# Mutating a nanobody against a Vibrio PRD domain-containing protein

Target, a PRD domain-containing protein from Vibrio: MVETMKERMKMLLKAGVISQCAHNIALMATEALEKEWVVDIQSDQVQMAMTHFARAIDRIQLGNEISEGLDSEIFAEIKEDECYPLIQAMNKKLCDFTKIETIPDAENSFFISNLYAMYLERT

Starting nanobody, numbered sequentially along the chain: EVQLVESGGGVVQPGGSLRLSCVASRISSGLIYSAWYRQTPGNQRDWLATIDYLGFALYADSVKGRFTVSRDNAKNTVYLQMNSLRPEDTALYYCRDGLRGYWGQGTLVTVSS

Here is the predicted structure of the unmutated complex.
């Protein structure tokens, strides 16, 4: 049985895997994706992407951001896709929810790749 | 072109173990996400586990504690270690590339006494 996004985020919060702040932001991001991209927010892909997003927010806020981002050749491929402006727009919206002034490039590259993967799945 | 090749399936007795492998041919080597699914005849594919580039994994409740997903980025390979197998685990097992949604051809696991 597929767990709901709310149940997944609650379990991660109770287990101490994510903070309350990250939990709330991930649910906001989920809602935006559901409304604007009409993705299946109950899918394992969206649940994993939002889990990654939440965990990354906590890493950034603790000063433990990753140092190595997405492979440059793969990232270039994403940037060359015609859908990239739509990916960028959603990325900006979700990152704005975090209230983090500057998202480290390495972390943001994985945010973008996760959004790209979700966008491809919907089509 | 990306190809995913699953291997490691076979026939095993209840309580036994198997380790499945998924090798990506090139670009989609699981750098973002790799996921395992299984399918029985007449049913949709069931999600089992997902692992991200950093090694963080999520599991379906039905396999939590029995299955472990892992990855070797140097080999472009993702593994599914299946322990304490039950007849209900009999299925065709697929890996999926999380970046572009590619599927492998599947590897059959049969658990029977």
């Amino acid at each position: 049985m597929v767990e709901t996004m709310k149940e997944r985020m609650k379990m991660l919060l109770k287990a101490g895997v994510i903070s309350q702040c990250a939990h709330n932001i991930a649910l906001m991001a989920t809602e935006a994706l559901e409304k604007e991209w009409v993705v299946d927010i109950q899918s394992d892909q969206v649940q994993m992407a939002m889990t990654h997003f939440a965990r990354a927010i906590d890493r950034i806020q603790l000063g433990n951001e990753i140092s190595e981002g997405l492979d440059s050749e793969i990232f270039a491929e994403i940037k060359e896709d015609e859908c990239y402006p739509l990916i960028q727009a959603m990325n900006k919206k979700l990152c704005d929810f975090t209230k983090i002034e500057t998202i480290p490039d390495a972390e943001n590259s994985f945010f973008i790749s996760n959004l790209y993967a979700m966008y491809l799945e919907r089509t | 072109e990306v190809q995913l090749v699953e291997s490691g399936g076979g026939v095993v007795q209840p309580g036994g173990s198997l380790r499945l492998s998924c090798v990506a041919s090139r670009i989609s080597s699981g750098l973002i996400y790799s996921a395992w699914y299984r399918q029985t005849p007449g049913n949709q594919r069931d999600w089992l586990a997902t692992i991200d580039y950093l090694g963080f994994a999520l599991y379906a409740d039905s396999v939590k504690g029995r299955f472990t997903v892992s990855r070797d980025n140097a080999k472009n390979t993702v593994y599914l270690q299946m322990n304490s197998l039950r007849p209900e685990d009999t299925a065709l097992y697929y890996c999926r590339d999380g970046l572009r949604g590619y599927w492998g051809q599947g590897t059959l696991v049969t658990v029977s006494s």

All structures and outcomes here are computed, not measured by experiment.

## Trial 1: Thr50 to Gln and Arg100 to Leu

With Thr50 to Gln in CDR2 and Arg100 to Leu in CDR3, the variant is predicted to bind worse than the baseline, our starting design. Gln50 keeps its packing on target Met48 and adds a hydrogen bond to Arg8. But Leu100 gives up a salt bridge to target Glu77 for glancing contacts, and the pose shifts. The lost charge pair is a plausible cause, though either mutation could be responsible.

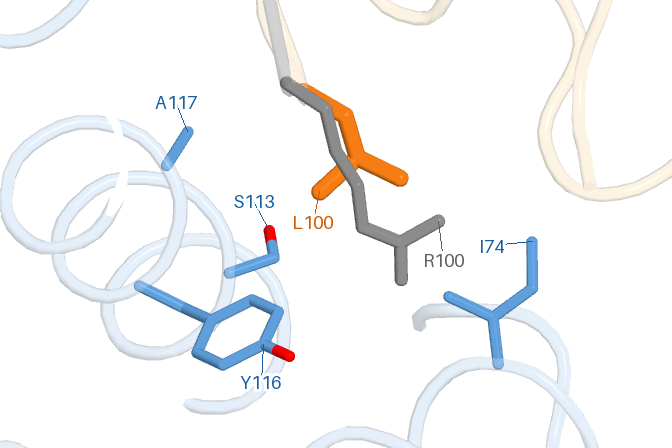
Arg100 to Leu near target Ile74, Ser113, Tyr116 and Ala117, with the old binder overlaid on the new pose (old side chain gray, new orange, target residues blue). Each close-up shows one of several predicted models, with close polar atoms joined by dashes; the text follows the consensus of the predictions, so the two can differ.

## Trial 2: Asp52 to Ser

The prediction for Asp52 to Ser in CDR2 is much poorer binding. Asp52 hydrogen-bonds to target His52 and forms a salt bridge with Arg55. Serine is shorter and uncharged, and the variant has no reliable pose, suggesting that the carboxylate anchors the loop.

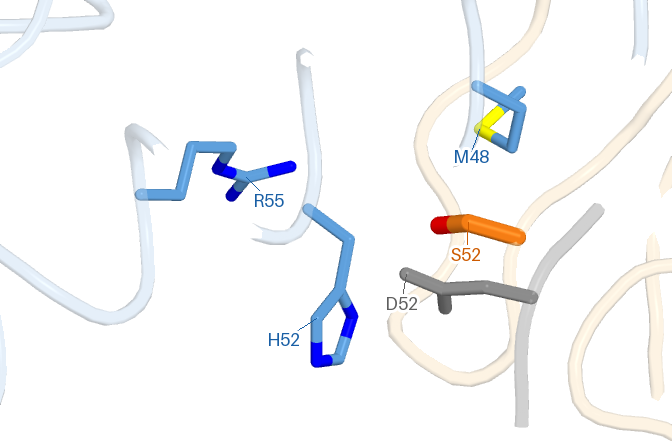
Asp52 to Ser beside target Met48, His52 and Arg55.

## Trial 3: Leu54 to Asn and Arg100 to Tyr

The binder with Leu54 to Asn in CDR2 and Arg100 to Tyr is modelled as comparable to the baseline, which we keep. Asn54 only brushes target Ile66, where leucine packed. Tyr100 replaces the Glu77 salt bridge with a hydrogen bond and packs on target Leu120, so a polar link to Glu77 may suffice without a charge.

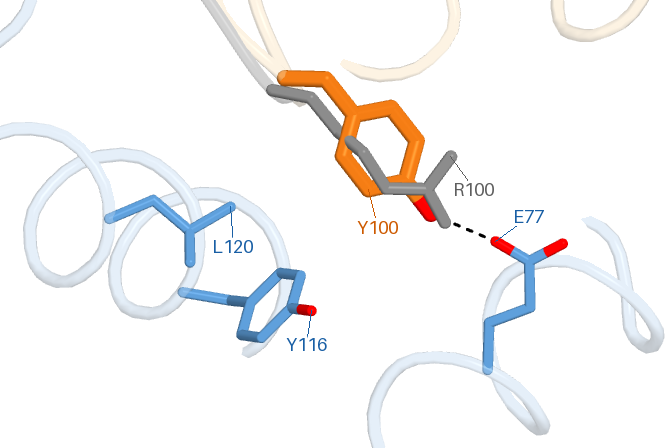
Arg100 to Tyr with target Glu77, Tyr116 and Leu120.

## Trial 4: Phe56 to Leu

Phe56 to Leu in CDR2 is expected to lower affinity. The ring lies across target Val17, Met48, Thr51 and Arg55, while leucine reaches only the last two, and several other binder contacts lapse. This patch seems to need a broad surface as well as hydrophobicity.

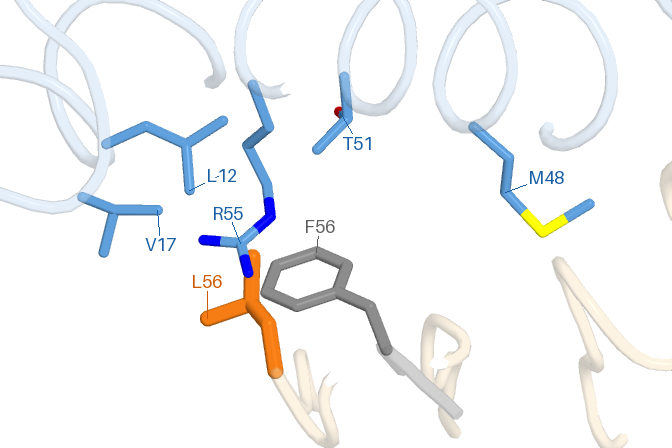
Phe56 to Leu against target Leu12, Val17, Met48, Thr51 and Arg55.

## Trial 5: Leu31 to Trp

The Leu31 to Trp variant, in CDR1, is predicted to bind about as well as the baseline and is not kept. Leucine has no persistent target contact, and even the large indole only grazes target Ile74. Binder Asp52 loses its hydrogen bond to target His52, as it did in trial 3, so that bond alone appears dispensable.

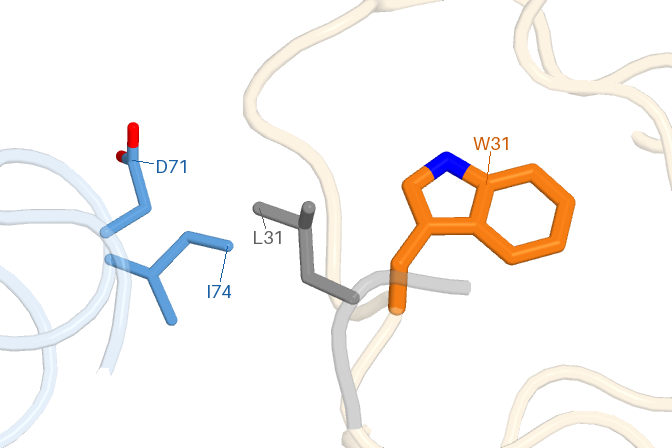
Leu31 to Trp near target Asp71 and Ile74.

## Trial 6: Leu58 to Asp

For Leu58 to Asp in CDR2, the computed result is poorer binding. Leucine packs against target Arg8 and Met48, whereas aspartate forms a salt bridge with Arg8 and leaves Met48. The new ion pair probably cannot repay the lost nonpolar packing and the cost of desolvating a carboxylate.

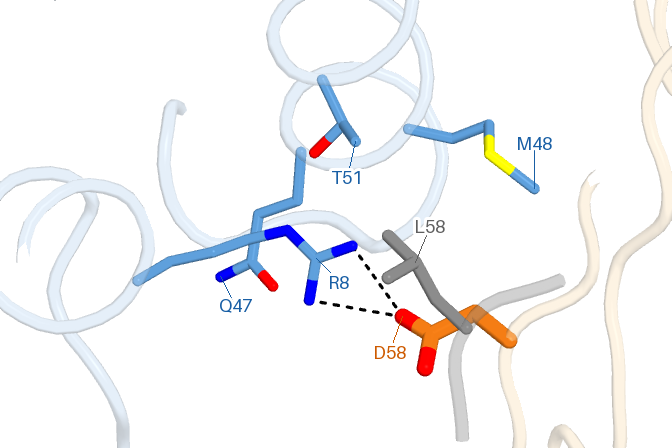
Leu58 to Asp with target Arg8, Gln47, Met48 and Thr51.

## Trial 7: Tyr53 to Arg and Tyr59 to Leu

Carrying Tyr53 to Arg and Tyr59 to Leu in CDR2, the binder models as weaker than the baseline. Arg53 still packs on target Phe110, and position 59 loses only a marginal touch on Arg8. These contacts do not explain the drop.

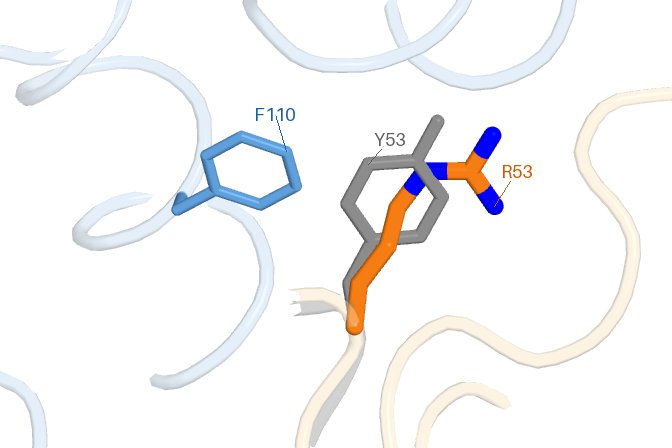
Tyr53 to Arg beside target Phe110.

## Trial 8: Arg96 to Tyr

Arg96 to Tyr in CDR3 is expected to reduce affinity. Arginine forms a salt bridge with target Glu121, while tyrosine finds no lasting partner, and binder Leu99 comes off target Tyr116. The charge pair likely helps hold CDR3 against this helix.

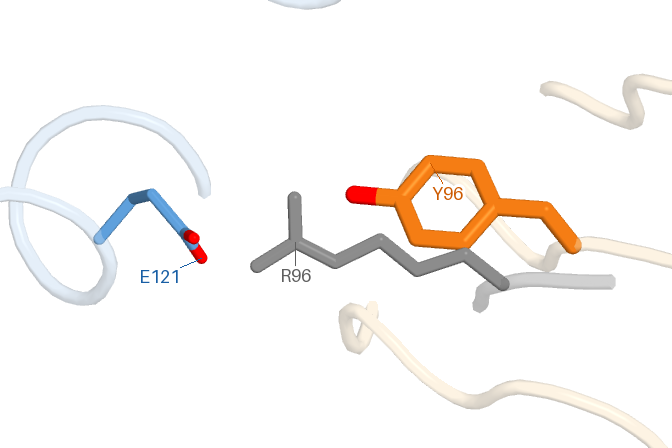
Arg96 to Tyr near target Glu121.

## Trial 9: Asp52 to Ser and Leu58 to Lys

The variant combining Asp52 to Ser with Leu58 to Lys is predicted to be a far worse binder than the baseline, and it cannot be placed with confidence. Lysine would put a positive charge by target Arg8, where leucine packed. But Ser52 alone already had this effect, so we learn little about Lys58.

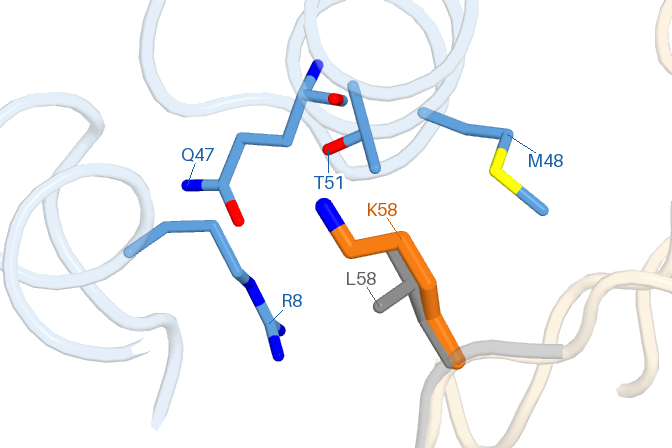
Leu58 to Lys, overlaid on the earlier design's pose, with target Arg8, Gln47, Met48 and Thr51.

## Trial 10: Ser29 to Asp and Leu54 to Asp

Ser29 to Asp in CDR1 with Leu54 to Asp gives much better predicted binding, and this becomes the baseline. Asp54 trades packing on target Ile66 for a salt bridge with Arg55, while binder Asp52 and Tyr53 gain packing on target His52, and Tyr53 on Ile66. A second carboxylate at Arg55 is an attractive explanation. Position 29 has no steady contact before or after, but we cannot exclude its contribution.

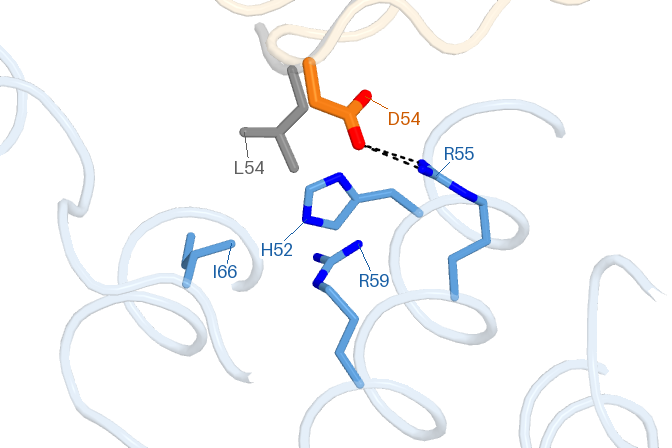
Leu54 to Asp with target His52, Arg55, Arg59 and Ile66.

## Trial 11: Leu99 to Gln

With Leu99 to Gln in CDR3, the binder is computed to be far weaker than the new baseline. Leucine packs on target Ser113 and Tyr116; glutamine offers a backbone hydrogen bond with Ser113 instead. The pose shifts, and binder Tyr53 leaves target His52 and Phe110. Nonpolar packing here apparently helps seat the whole nanobody.

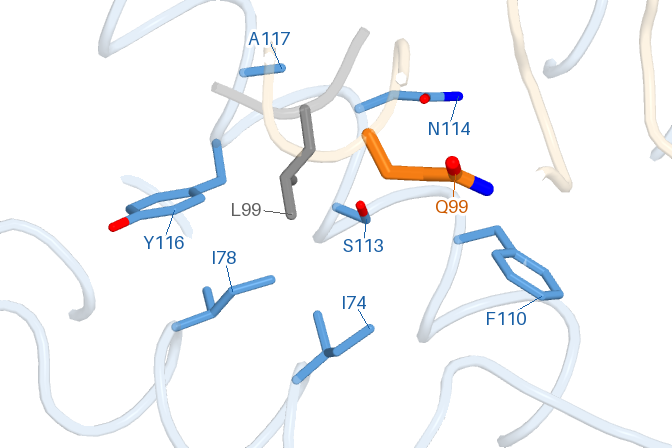
Leu99 to Gln among target Ile74, Phe110, Ser113 and Tyr116.

## Trial 12: Asp29 to Ser and Ser34 to Ala

Asp29 to Ser and Ser34 to Ala, both in CDR1, are expected to lower affinity sharply. Ser29 now packs on target Asp71 and Ile74, and position 34 stays out of contact. Binder Asp52 loses its salt bridge to target Arg55. Asp29 may matter indirectly, though this pair does not isolate it.

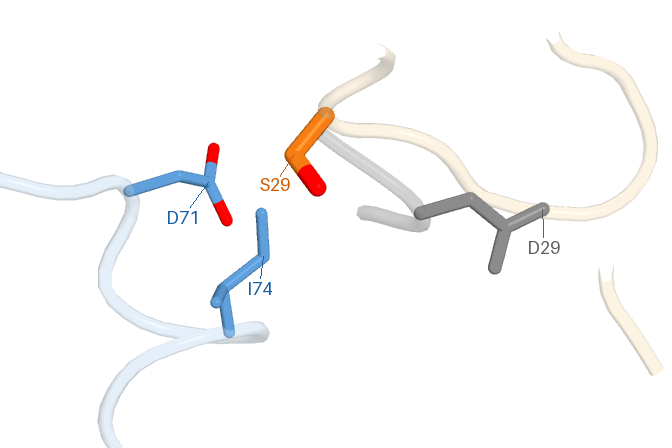
Asp29 to Ser near target Asp71 and Ile74, with the old binder overlaid on the new pose.

## Trial 13: Phe56 to Leu

Made on the current baseline, the Phe56 to Leu variant is predicted to bind far worse. Phenylalanine covers target Val17, Thr51 and Arg55, and with leucine no trustworthy pose emerges. The two added aspartates evidently do not compensate for the ring.

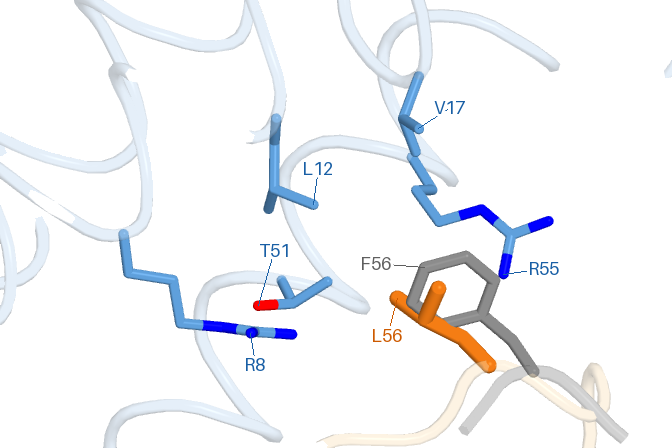
Phe56 to Leu with target Leu12, Val17, Thr51 and Arg55.

## Trial 14: Ser34 to Ala and Tyr53 to Asn

For Ser34 to Ala with Tyr53 to Asn, the prediction is improved binding, and both carry forward. Tyr53 packed on target His52, Ile66 and Phe110; Asn53 keeps only Phe110, and Ala34 has no steady contact. The contacts do not explain the gain. Since Ala34 is tolerated here, suspicion for trial 12 falls more on losing Asp29.

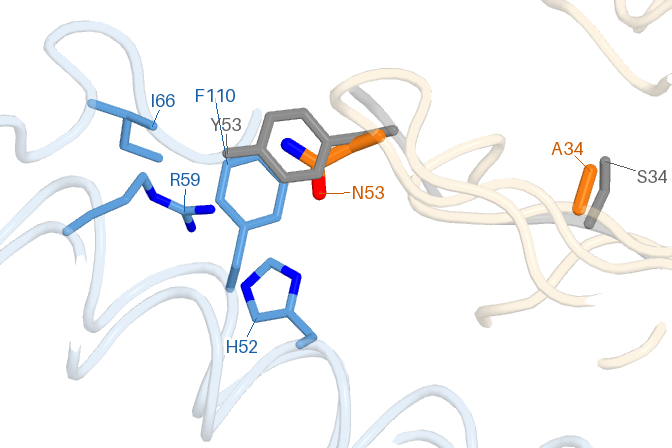
Tyr53 to Asn and Ser34 to Ala, with target His52, Arg59, Ile66 and Phe110.

## Trial 15: Tyr33 to Pro

The binder with Tyr33 to Pro in CDR1 models as stronger than the baseline and replaces it. Both residues pack on target Met48, so no new contact accounts for this. Proline restricts the backbone and may preorganize the loop.

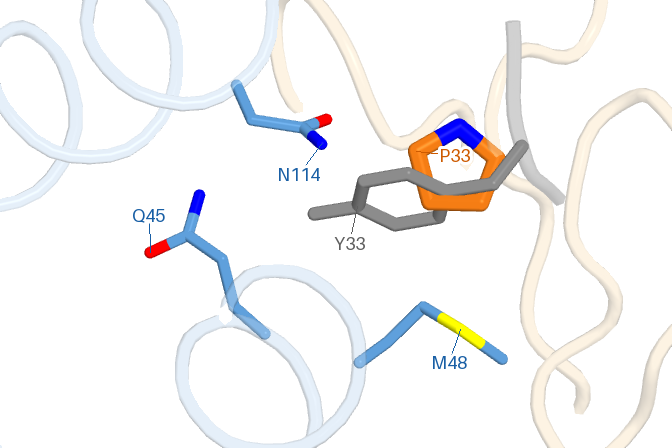
Tyr33 to Pro with target Gln45, Met48 and Asn114.

## Trial 16: Ile51 to Lys and Phe56 to Ile

Ile51 to Lys and Phe56 to Ile in CDR2 are expected to cut affinity steeply. Position 51 skims target Met48 either way. Phe56 spans target Leu12, Val17, Thr51 and Arg55, but isoleucine retains only Arg55. That echoes both leucine trials, although Lys51 may share the blame.

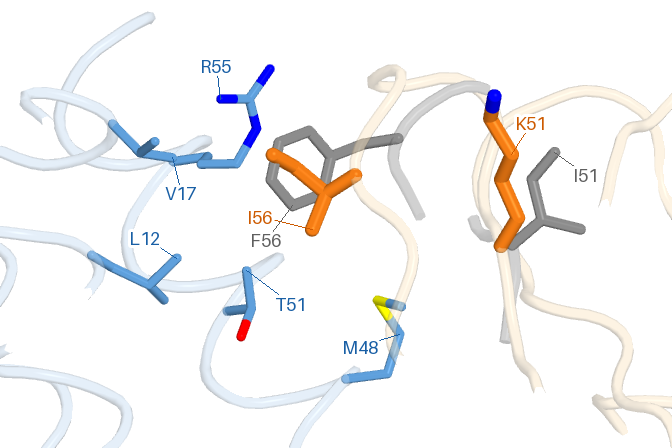
Phe56 to Ile and Ile51 to Lys, with target Leu12, Val17, Met48, Thr51 and Arg55.

## Trial 17: Asn53 to Arg and Ala57 to Leu

The variant with Asn53 to Arg and Ala57 to Leu in CDR2 is predicted to bind far worse than the baseline. Arg53 keeps target Phe110, adds packing on His52 and hydrogen-bonds to Ser113 and Asn114, while Leu57 loses alanine's faint contact with Met48. More contacts need not mean a better interface. Burying arginine may be costly, but it was never tried alone here.

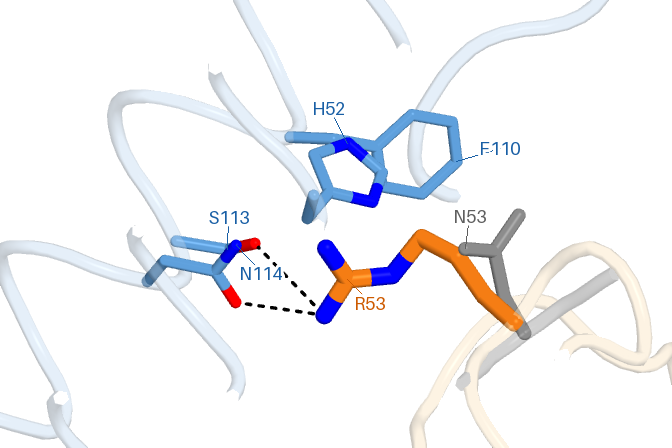
Asn53 to Arg with target His52, Phe110, Ser113 and Asn114.

## The final design

The best design comes from trial 15, with a confidently modelled interface and far better predicted binding than the start. It carries Ser29 to Asp, Tyr33 to Pro, Ser34 to Ala, Tyr53 to Asn and Leu54 to Asp.

Final sequence: EVQLVESGGGVVQPGGSLRLSCVASRISDGLIPAAWYRQTPGNQRDWLATIDNDGFALYADSVKGRFTVSRDNAKNTVYLQMNSLRPEDTALYYCRDGLRGYWGQGTLVTVSS

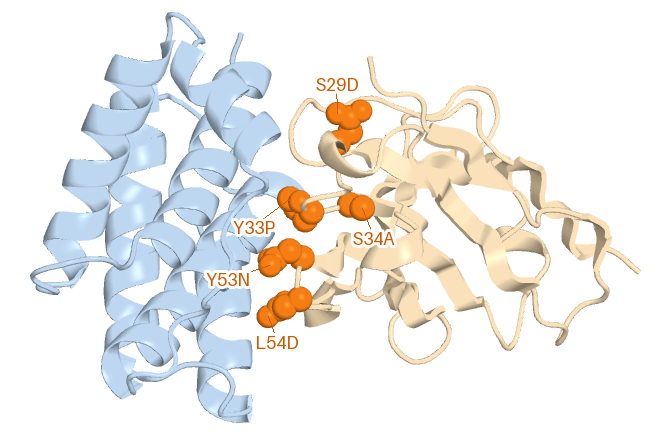
The final complex, target pale blue and binder pale orange, with side chains that differ from the start as orange spheres.

## What this target wants

The predictions favor an acidic, aromatic CDR2 against the target helix bearing Met48, His52 and Arg55. In the final binder, Asp52 contacts target His52, Asp54 pairs with Arg55, Phe56 spreads over Leu12, Val17, Thr51 and Arg55, and Leu58 packs on Arg8 and Met48. Binder Tyr37, Trp47 and Thr50 meet target Asp44, though none was tested alone.

In CDR3, they favor nonpolar Leu99 on target Tyr116, Arg96 opposite Glu121, and a hydrogen-bond donor at 100 for Glu77. In CDR1, they favor Pro33 on target Met48 and, less certainly, Asp29. Asn53, introduced with Ala34, suffices against target Phe110.

The models argue against replacing the ring at 56 with an aliphatic side chain, removing the charge at 52 or 96, and probably placing arginine at 53. They also disfavor trading leucine packing at 58 or 99 for a polar contact, even when the new bond forms.